Target, a thioredoxin family protein from Inhella (possibly a single domain of it): MNPETPLDLYCLCAAWCGTCRGYEQVLQAVAAQRPGVRIHWVDIEDQAERVGDVDVETFPTLLLAEAKVIRFFGPVLPHEASVLQLLDRAHDWLVTDPEATHLLTRLRAAD

Starting design, a 92-residue minibinder: SSFYAGMSEEELMRILMELFEEARKDPSVLDRILRIIREAGLSQRFGRIRFRKAVEQIEDPEKRRTIDRLVREVLERVNELRIAEMQRRLAQ

The two are predicted to dock like this:
Amino acid sequence: MNPETPLDLYCLCAAWCGTCRGYEQVLQAVAAQRPGVRIHWVDIEDQAERVGDVDVETFPTLLLAEAKVIRFFGPVLPHEASVLQLLDRAHDWLVTDPEATHLLTRLRAAD
Amino acid sequence: SSFYAGMSEEELMRILMELFEEARKDPSVLDRILRIIREAGLSQRFGRIRFRKAVEQIEDPEKRRTIDRLVREVLERVNELRIAEMQRRLAQ
């Protein structure tokens, strides 16, 4: 948890994904434990223009942003503990992949 | 194996939708679809194949509903396999 700068956690999921059912509740439970985290649910089919051409193959996939810094972009196991560990270790990572940067730009433009 | 990996997403969509049509009559074709996706290494590209648009173009409502269900079943199975692989790799 970063009490000084909020974290934006974008969850990319698909309506057909059974694993994604109930996962939004998992993320809301995580946010309740980490008040500086804002959850953004993104359905890759319904909101395809926001996602663009990004190559997401496994769901759920998370993009974790601290302001304009991307701390994580990739698939995660759909468990509360996995997300909490990700958030607690967020400062250990820096993602510079242009694909992730373009995705964050698109996601924020549509906010 | 790499034959399908070289196809455009439109060509692959056409082939897979034809197989989904066959699967309406013969459910064992679903296993063939899954095998093609796995053996061709298409699981990384499968989420980008916009089956929903193709399904929405089907004019017959009963056919559309049946094919939509079959497509969703395959997509779920592919994702489950990828999650299981992730779990195995993290356990190592």

The target's site is mostly loops: Trp16 and its neighbours, Ile44 and Glu45, an acid-rich stretch from Gly52 to Phe59, and a largely nonpolar run from Pro75 to His79. The binder starts out meeting it chiefly through helix 5, with help from helix 4 and a loop. All mutations are in the binder. Every structure and effect described here comes from computational prediction, not measurement.

## Variant 1

Problem: Characterise the effect of R52D on binding.

Solution: Unfavourable: predicted binding suffers. Arg52, in helix 4, forms a salt bridge with target Glu45. Aspartate keeps no steady contact, probably because it is short and shares the glutamate's charge.

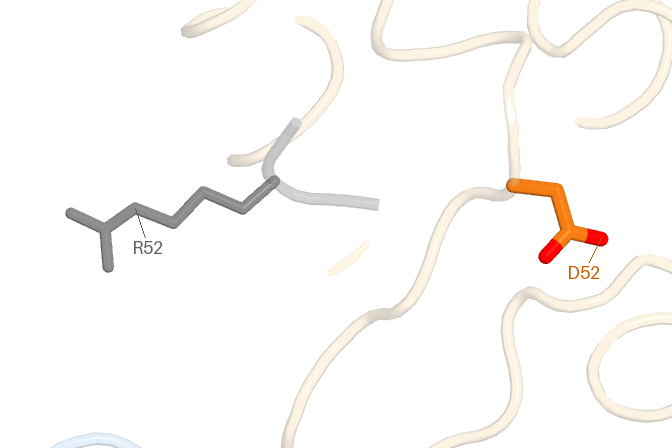
R52D, with the old side chain (gray) overlaid on the new (orange); target residues, blue in other close-ups, are too distant to appear. Here and below, any dashes link polar atoms that lie close in one sampled model; a bond that most other predictions lack is treated as absent in the text.

## Variant 2

Problem: Summarise the binding consequence of E76Q, N79Q and R82Q together.

Solution: Greatly reduced predicted binding. In helix 5, Glu76 grazes target Trp16, Gly18 and Arg21, Asn79 hydrogen-bonds to the backbone of target Phe59, and Arg82 pairs with target Glu57. The variant cannot be placed reliably, and no single mutation can be blamed.

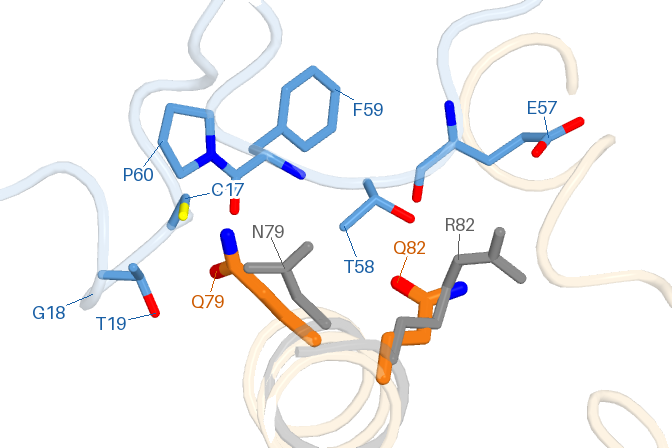
N79Q and R82Q laid onto the earlier pose, near target Glu57, Thr58 and Phe59.

## Variant 3

Problem: Is the R82M variant worse at binding than the working design?

Solution: Yes, far worse in the prediction. Methionine is long, like arginine, but cannot form the salt bridge to target Glu57. No dependable pose emerges, suggesting that length alone is insufficient.

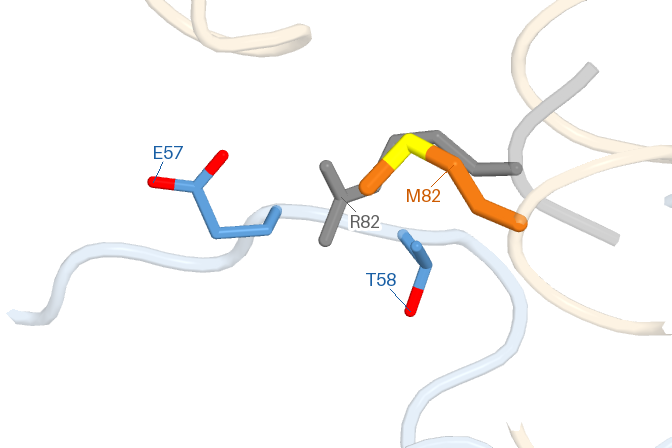
R82M beside target Glu57 and Thr58.

## Variant 4

Problem: What happens to binding when the binder carries R82E?

Solution: Predicted binding deteriorates sharply. An acid replaces the partner of target Glu57, plausibly turning attraction into repulsion, and the binder's placement becomes uncertain.

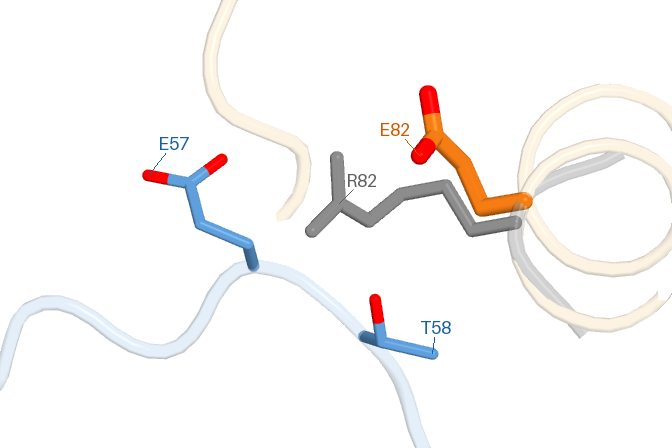
R82E beside target Glu57 and Thr58.

## Variant 5

Problem: Characterise the effect of R45K on binding.

Solution: Favourable: predicted binding improves. The binder's loop residue Arg45 has no steady contact, whereas lysine rests against target Asp55. Both are positive, so the gain may reflect fit more than charge. R45K enters the working design.

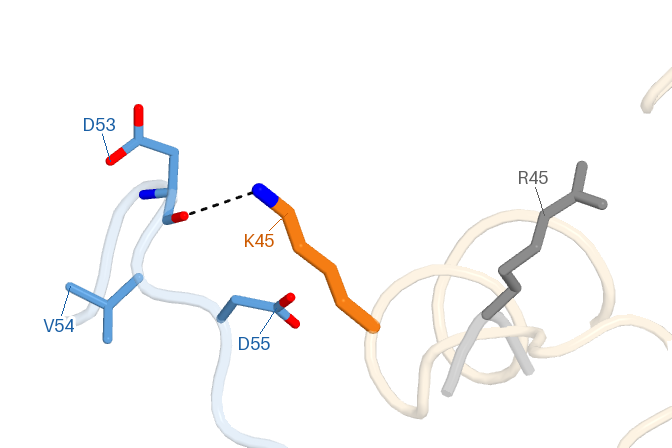
R45K overlaid near target Asp53, Val54 and Asp55.

## Variant 6

Problem: Summarise the binding consequence of I83L.

Solution: Enhanced predicted binding. Ile83, in helix 5, currently leans on target Pro78; leucine reaches Thr58 too, perhaps because it branches farther from the backbone. Binder Ile49 and Glu76 gain contacts with target Asp55 and Cys17 respectively, while binder Arg48 loses target Val56 and Phe59. I83L is kept.

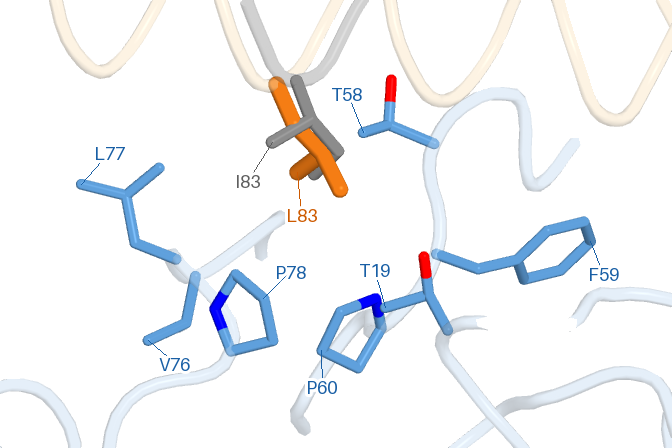
I83L among target Thr19, Thr58 and Pro78.

## Variant 7

Problem: Is the L83G variant worse at binding than the working design?

Solution: Yes, it is predicted to be much worse. Glycine removes the side chain lying against target Thr58 and Pro78 and may also loosen the helix. No credible pose remains.

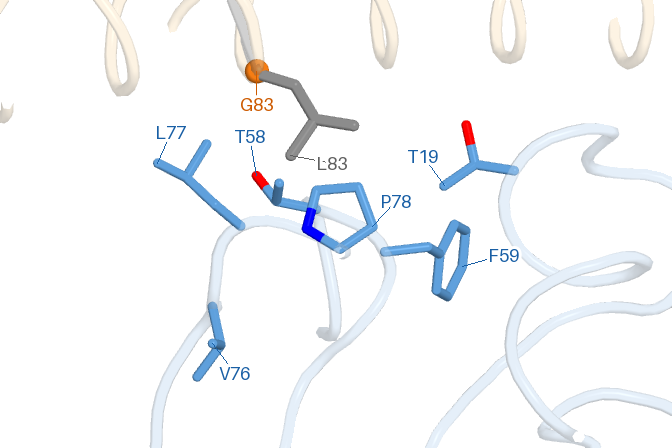
L83G laid onto the earlier pose, near target Thr58 and Pro78.

## Variant 8

Problem: What happens to binding with R72M, N79L and L90M together?

Solution: Modelled binding deteriorates severely. In helix 5, Arg72 contacts target Trp16 and Glu45, Asn79 bonds to target Phe59's backbone, and Leu90 meets target Leu77. Nonpolar side chains cannot reproduce the salt bridge or hydrogen bond, a possible cause, but the pose is unreliable and the mutations' effects are inseparable.

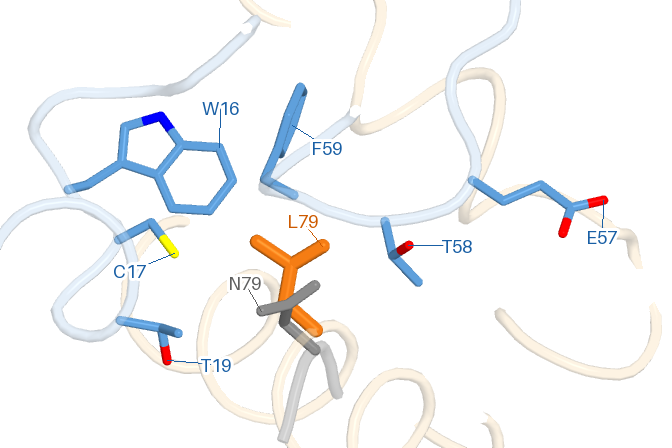
N79L near target Trp16, Thr58 and Phe59.

## Variant 9

Problem: Characterise the effect of L75M on binding.

Solution: Unfavourable: computed binding suffers. Leucine and methionine at this helix 5 position both lie against target Trp16, so the contacts do not explain the loss.

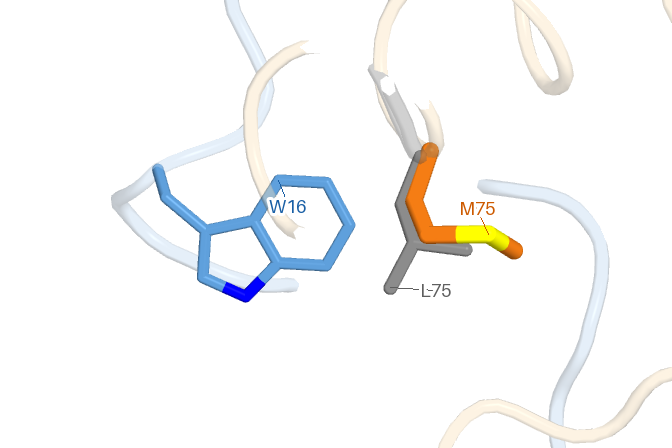
L75M beside target Trp16.

## Variant 10

Problem: Summarise the binding consequence of I49Q, L75M and L83N together.

Solution: Much reduced predicted binding. Position 49, in helix 4, gives up target Asp55 and only brushes Asp53. Met75 scarcely reaches target Trp16, which binder Arg72 also loses. Asn83 trades packing against target Thr58 and Pro78 for a hydrogen bond to Phe59's backbone. Lost packing may collectively outweigh that bond and new contacts from binder Gln44 and Lys45.

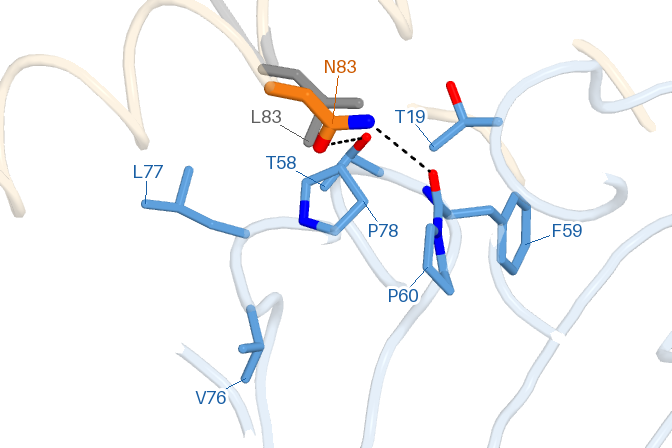
L83N near target Thr58, Phe59 and Pro78.

## Variant 11

Problem: Is the R82Q variant worse at binding than the working design?

Solution: Yes, it is predicted to be worse. Arg82 offers target Glu57 a salt bridge and a hydrogen bond to its backbone; glutamine only skims Glu57 and Thr58. With methionine and glutamate also faring worse, positive charge seems important here.

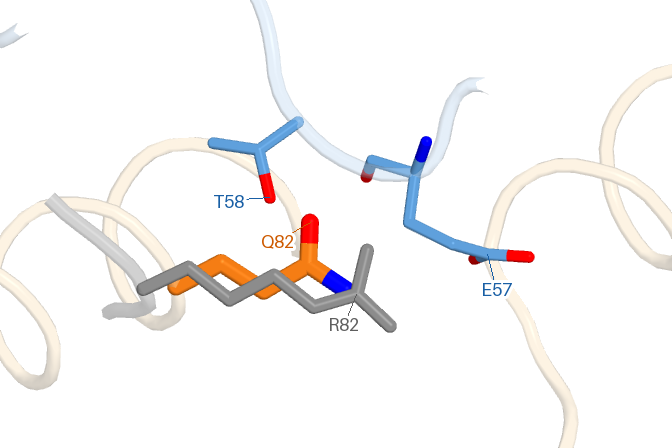
R82Q beside target Glu57 and Thr58.

## Variant 12

Problem: What happens to binding with G47F, R72Q and L83P together?

Solution: Predicted binding deteriorates steeply, with no trustworthy pose. Phenylalanine adds bulk where the loop's Gly47 grazes target Asp55, glutamine removes Arg72's salt bridge to target Glu45, and proline may distort helix 5 beside target Pro78. Any could contribute.

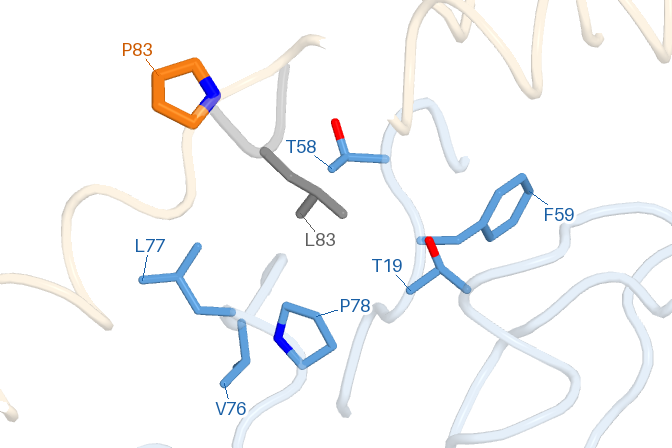
L83P laid onto the earlier pose, near target Thr58 and Pro78.

## Variant 13

Problem: Characterise the effect of Q44V, R72K and Q87E together.

Solution: Favourable: predicted binding improves. Val44, in a loop, drops glutamine's contact with target Glu57. In helix 5, Lys72 keeps target Trp16 but loses the Glu45 salt bridge, and Glu87 keeps target Leu77 but loses a hydrogen bond to His79. Although binder Asn79 gains target Thr58, the contacts hardly explain the improvement. All three mutations carry forward, with none individually credited.

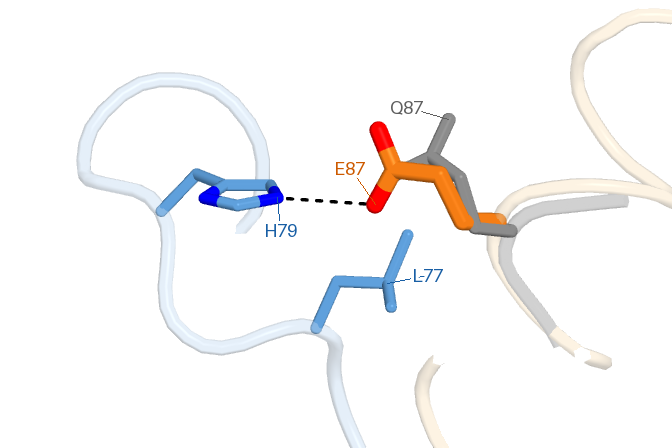
Q87E beside target Leu77 and His79.

## Variant 14

Problem: Summarise the binding consequence of L81Q.

Solution: Essentially unaltered predicted binding. Neither side chain at this helix 5 position steadily contacts the target, which probably explains the tolerance. The working design keeps Leu81.

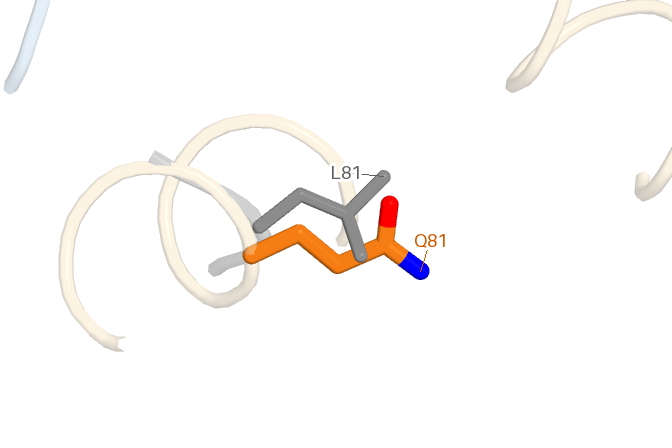
L81Q, with no target residue close enough to show.

## Variant 15

Problem: Is the K45Y variant worse at binding than the working design?

Solution: Yes, worse as modelled. Lys45 now only brushes target Glu57, and tyrosine makes no steady contact. Binder Arg48 also loses target Trp16 and Glu45, and binder Asn79 loses target Thr58, so the cost may be indirect.

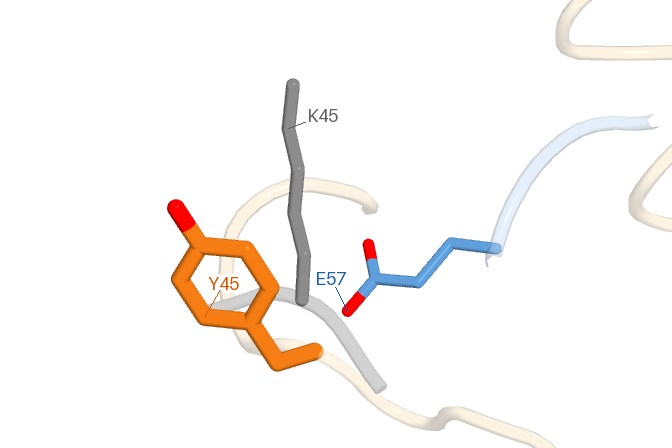
K45Y near target Glu57.

## Variant 16

Problem: What happens to binding with K25R, R52K and K63L together?

Solution: Predicted binding deteriorates greatly. Positions 25 (helix 2) and 63 (helix 5) have no steady target contact before or after. Lys52, though positive, loses arginine's salt bridge to target Glu45 and hydrogen bond to target Ile44's backbone. That makes R52K the likeliest cause, though it is not tested alone.

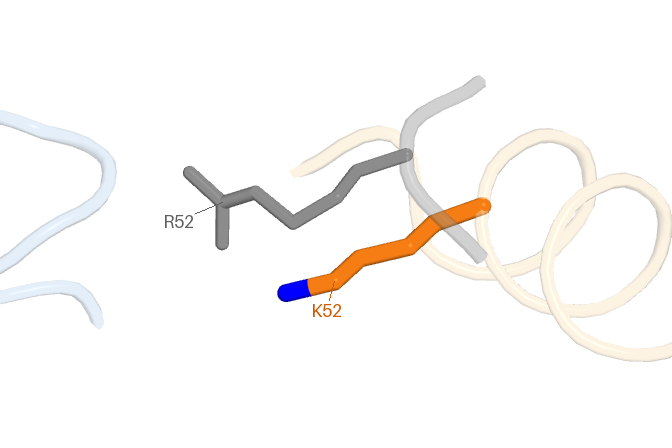
R52K overlaid on the new pose, with no target residue close enough to show.

## Variant 17

Problem: Characterise the effect of L83P on binding.

Solution: Strongly unfavourable: predicted binding suffers and the pose becomes uncertain. Leu83 now nestles against target Thr19, Thr58 and Pro78. Proline lacks its reach and tends to kink helices. This mutation alone could account for variant 12's result.

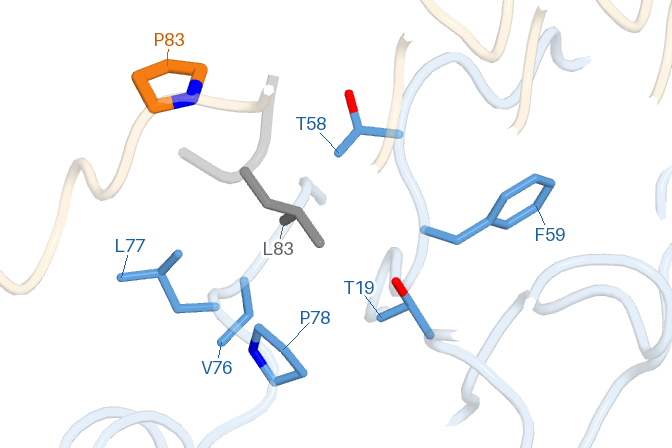
L83P laid onto the earlier pose, near target Thr19, Thr58 and Pro78.

## Variant 18

Problem: Summarise the binding consequence of M86Q.

Solution: Practically unaltered predicted binding. Met86, in helix 5, covers target Pro75, Val76 and Leu77; glutamine retains only Leu77. New contacts from binder Lys45, Arg48 and Arg82 may compensate. The working design keeps Met86.

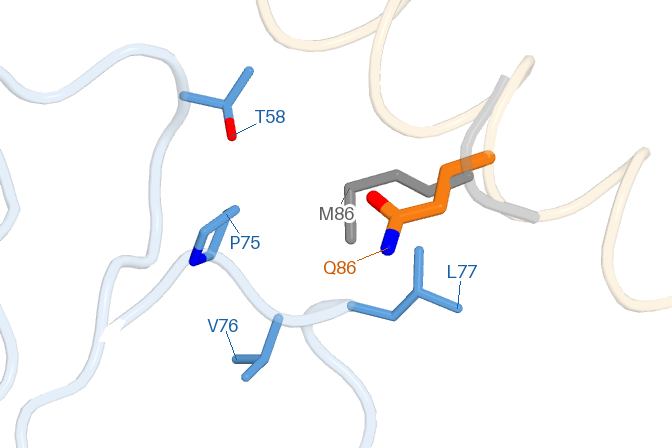
M86Q beside target Pro75, Val76 and Leu77.

## What the target asks of a binder

The best design is variant 13, carrying Q44V, R45K, R72K, I83L and Q87E. It is predicted to bind far better than the start, with a confidently modelled interface.

Final design: SSFYAGMSEEELMRILMELFEEARKDPSVLDRILRIIREAGLSVKFGRIRFRKAVEQIEDPEKRRTIDRLVKEVLERVNELRLAEMERRLAQ

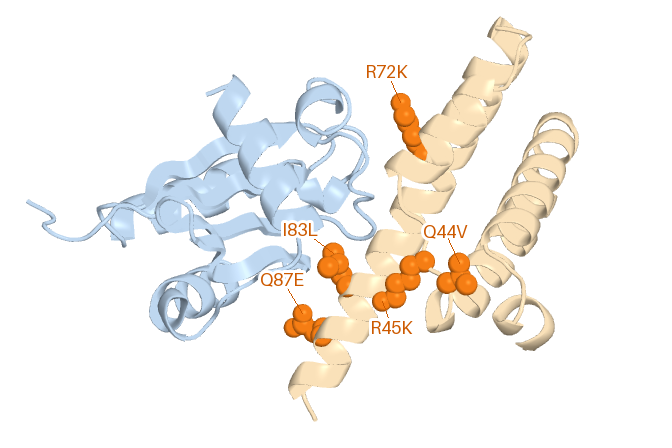
The final complex, with the target pale blue, the binder pale orange and the mutated side chains as orange spheres.

The predictions favour arginine at binder positions 52 and 82, facing target Glu45 and Glu57 respectively, where it can also hydrogen-bond to the target's backbone. They favour leucine at 83, against target Thr19, Thr58 and Pro78, leucine over methionine at 75, beside target Trp16, and lysine over arginine or tyrosine at 45.

Other modelled contacts are not tested singly. The binder's backbone from 47 to 50 hydrogen-bonds to target Asp55, while binder Arg48, Lys53 and Glu76 pair with target Glu45, Asp53 and Arg21 respectively. Binder Asn79 bonds to target Phe59's backbone, Lys72 meets target Trp16, and Glu87 and Leu90 rest on target Leu77. Positions 81 and 86 each tolerate glutamine.

The predictions weigh against acids at 52 or 82, uncharged replacements at 82, and glycine or proline at 83. Overall, they favour positive side chains facing the target's acidic loops and an intact helix that sets leucines against its nonpolar surfaces.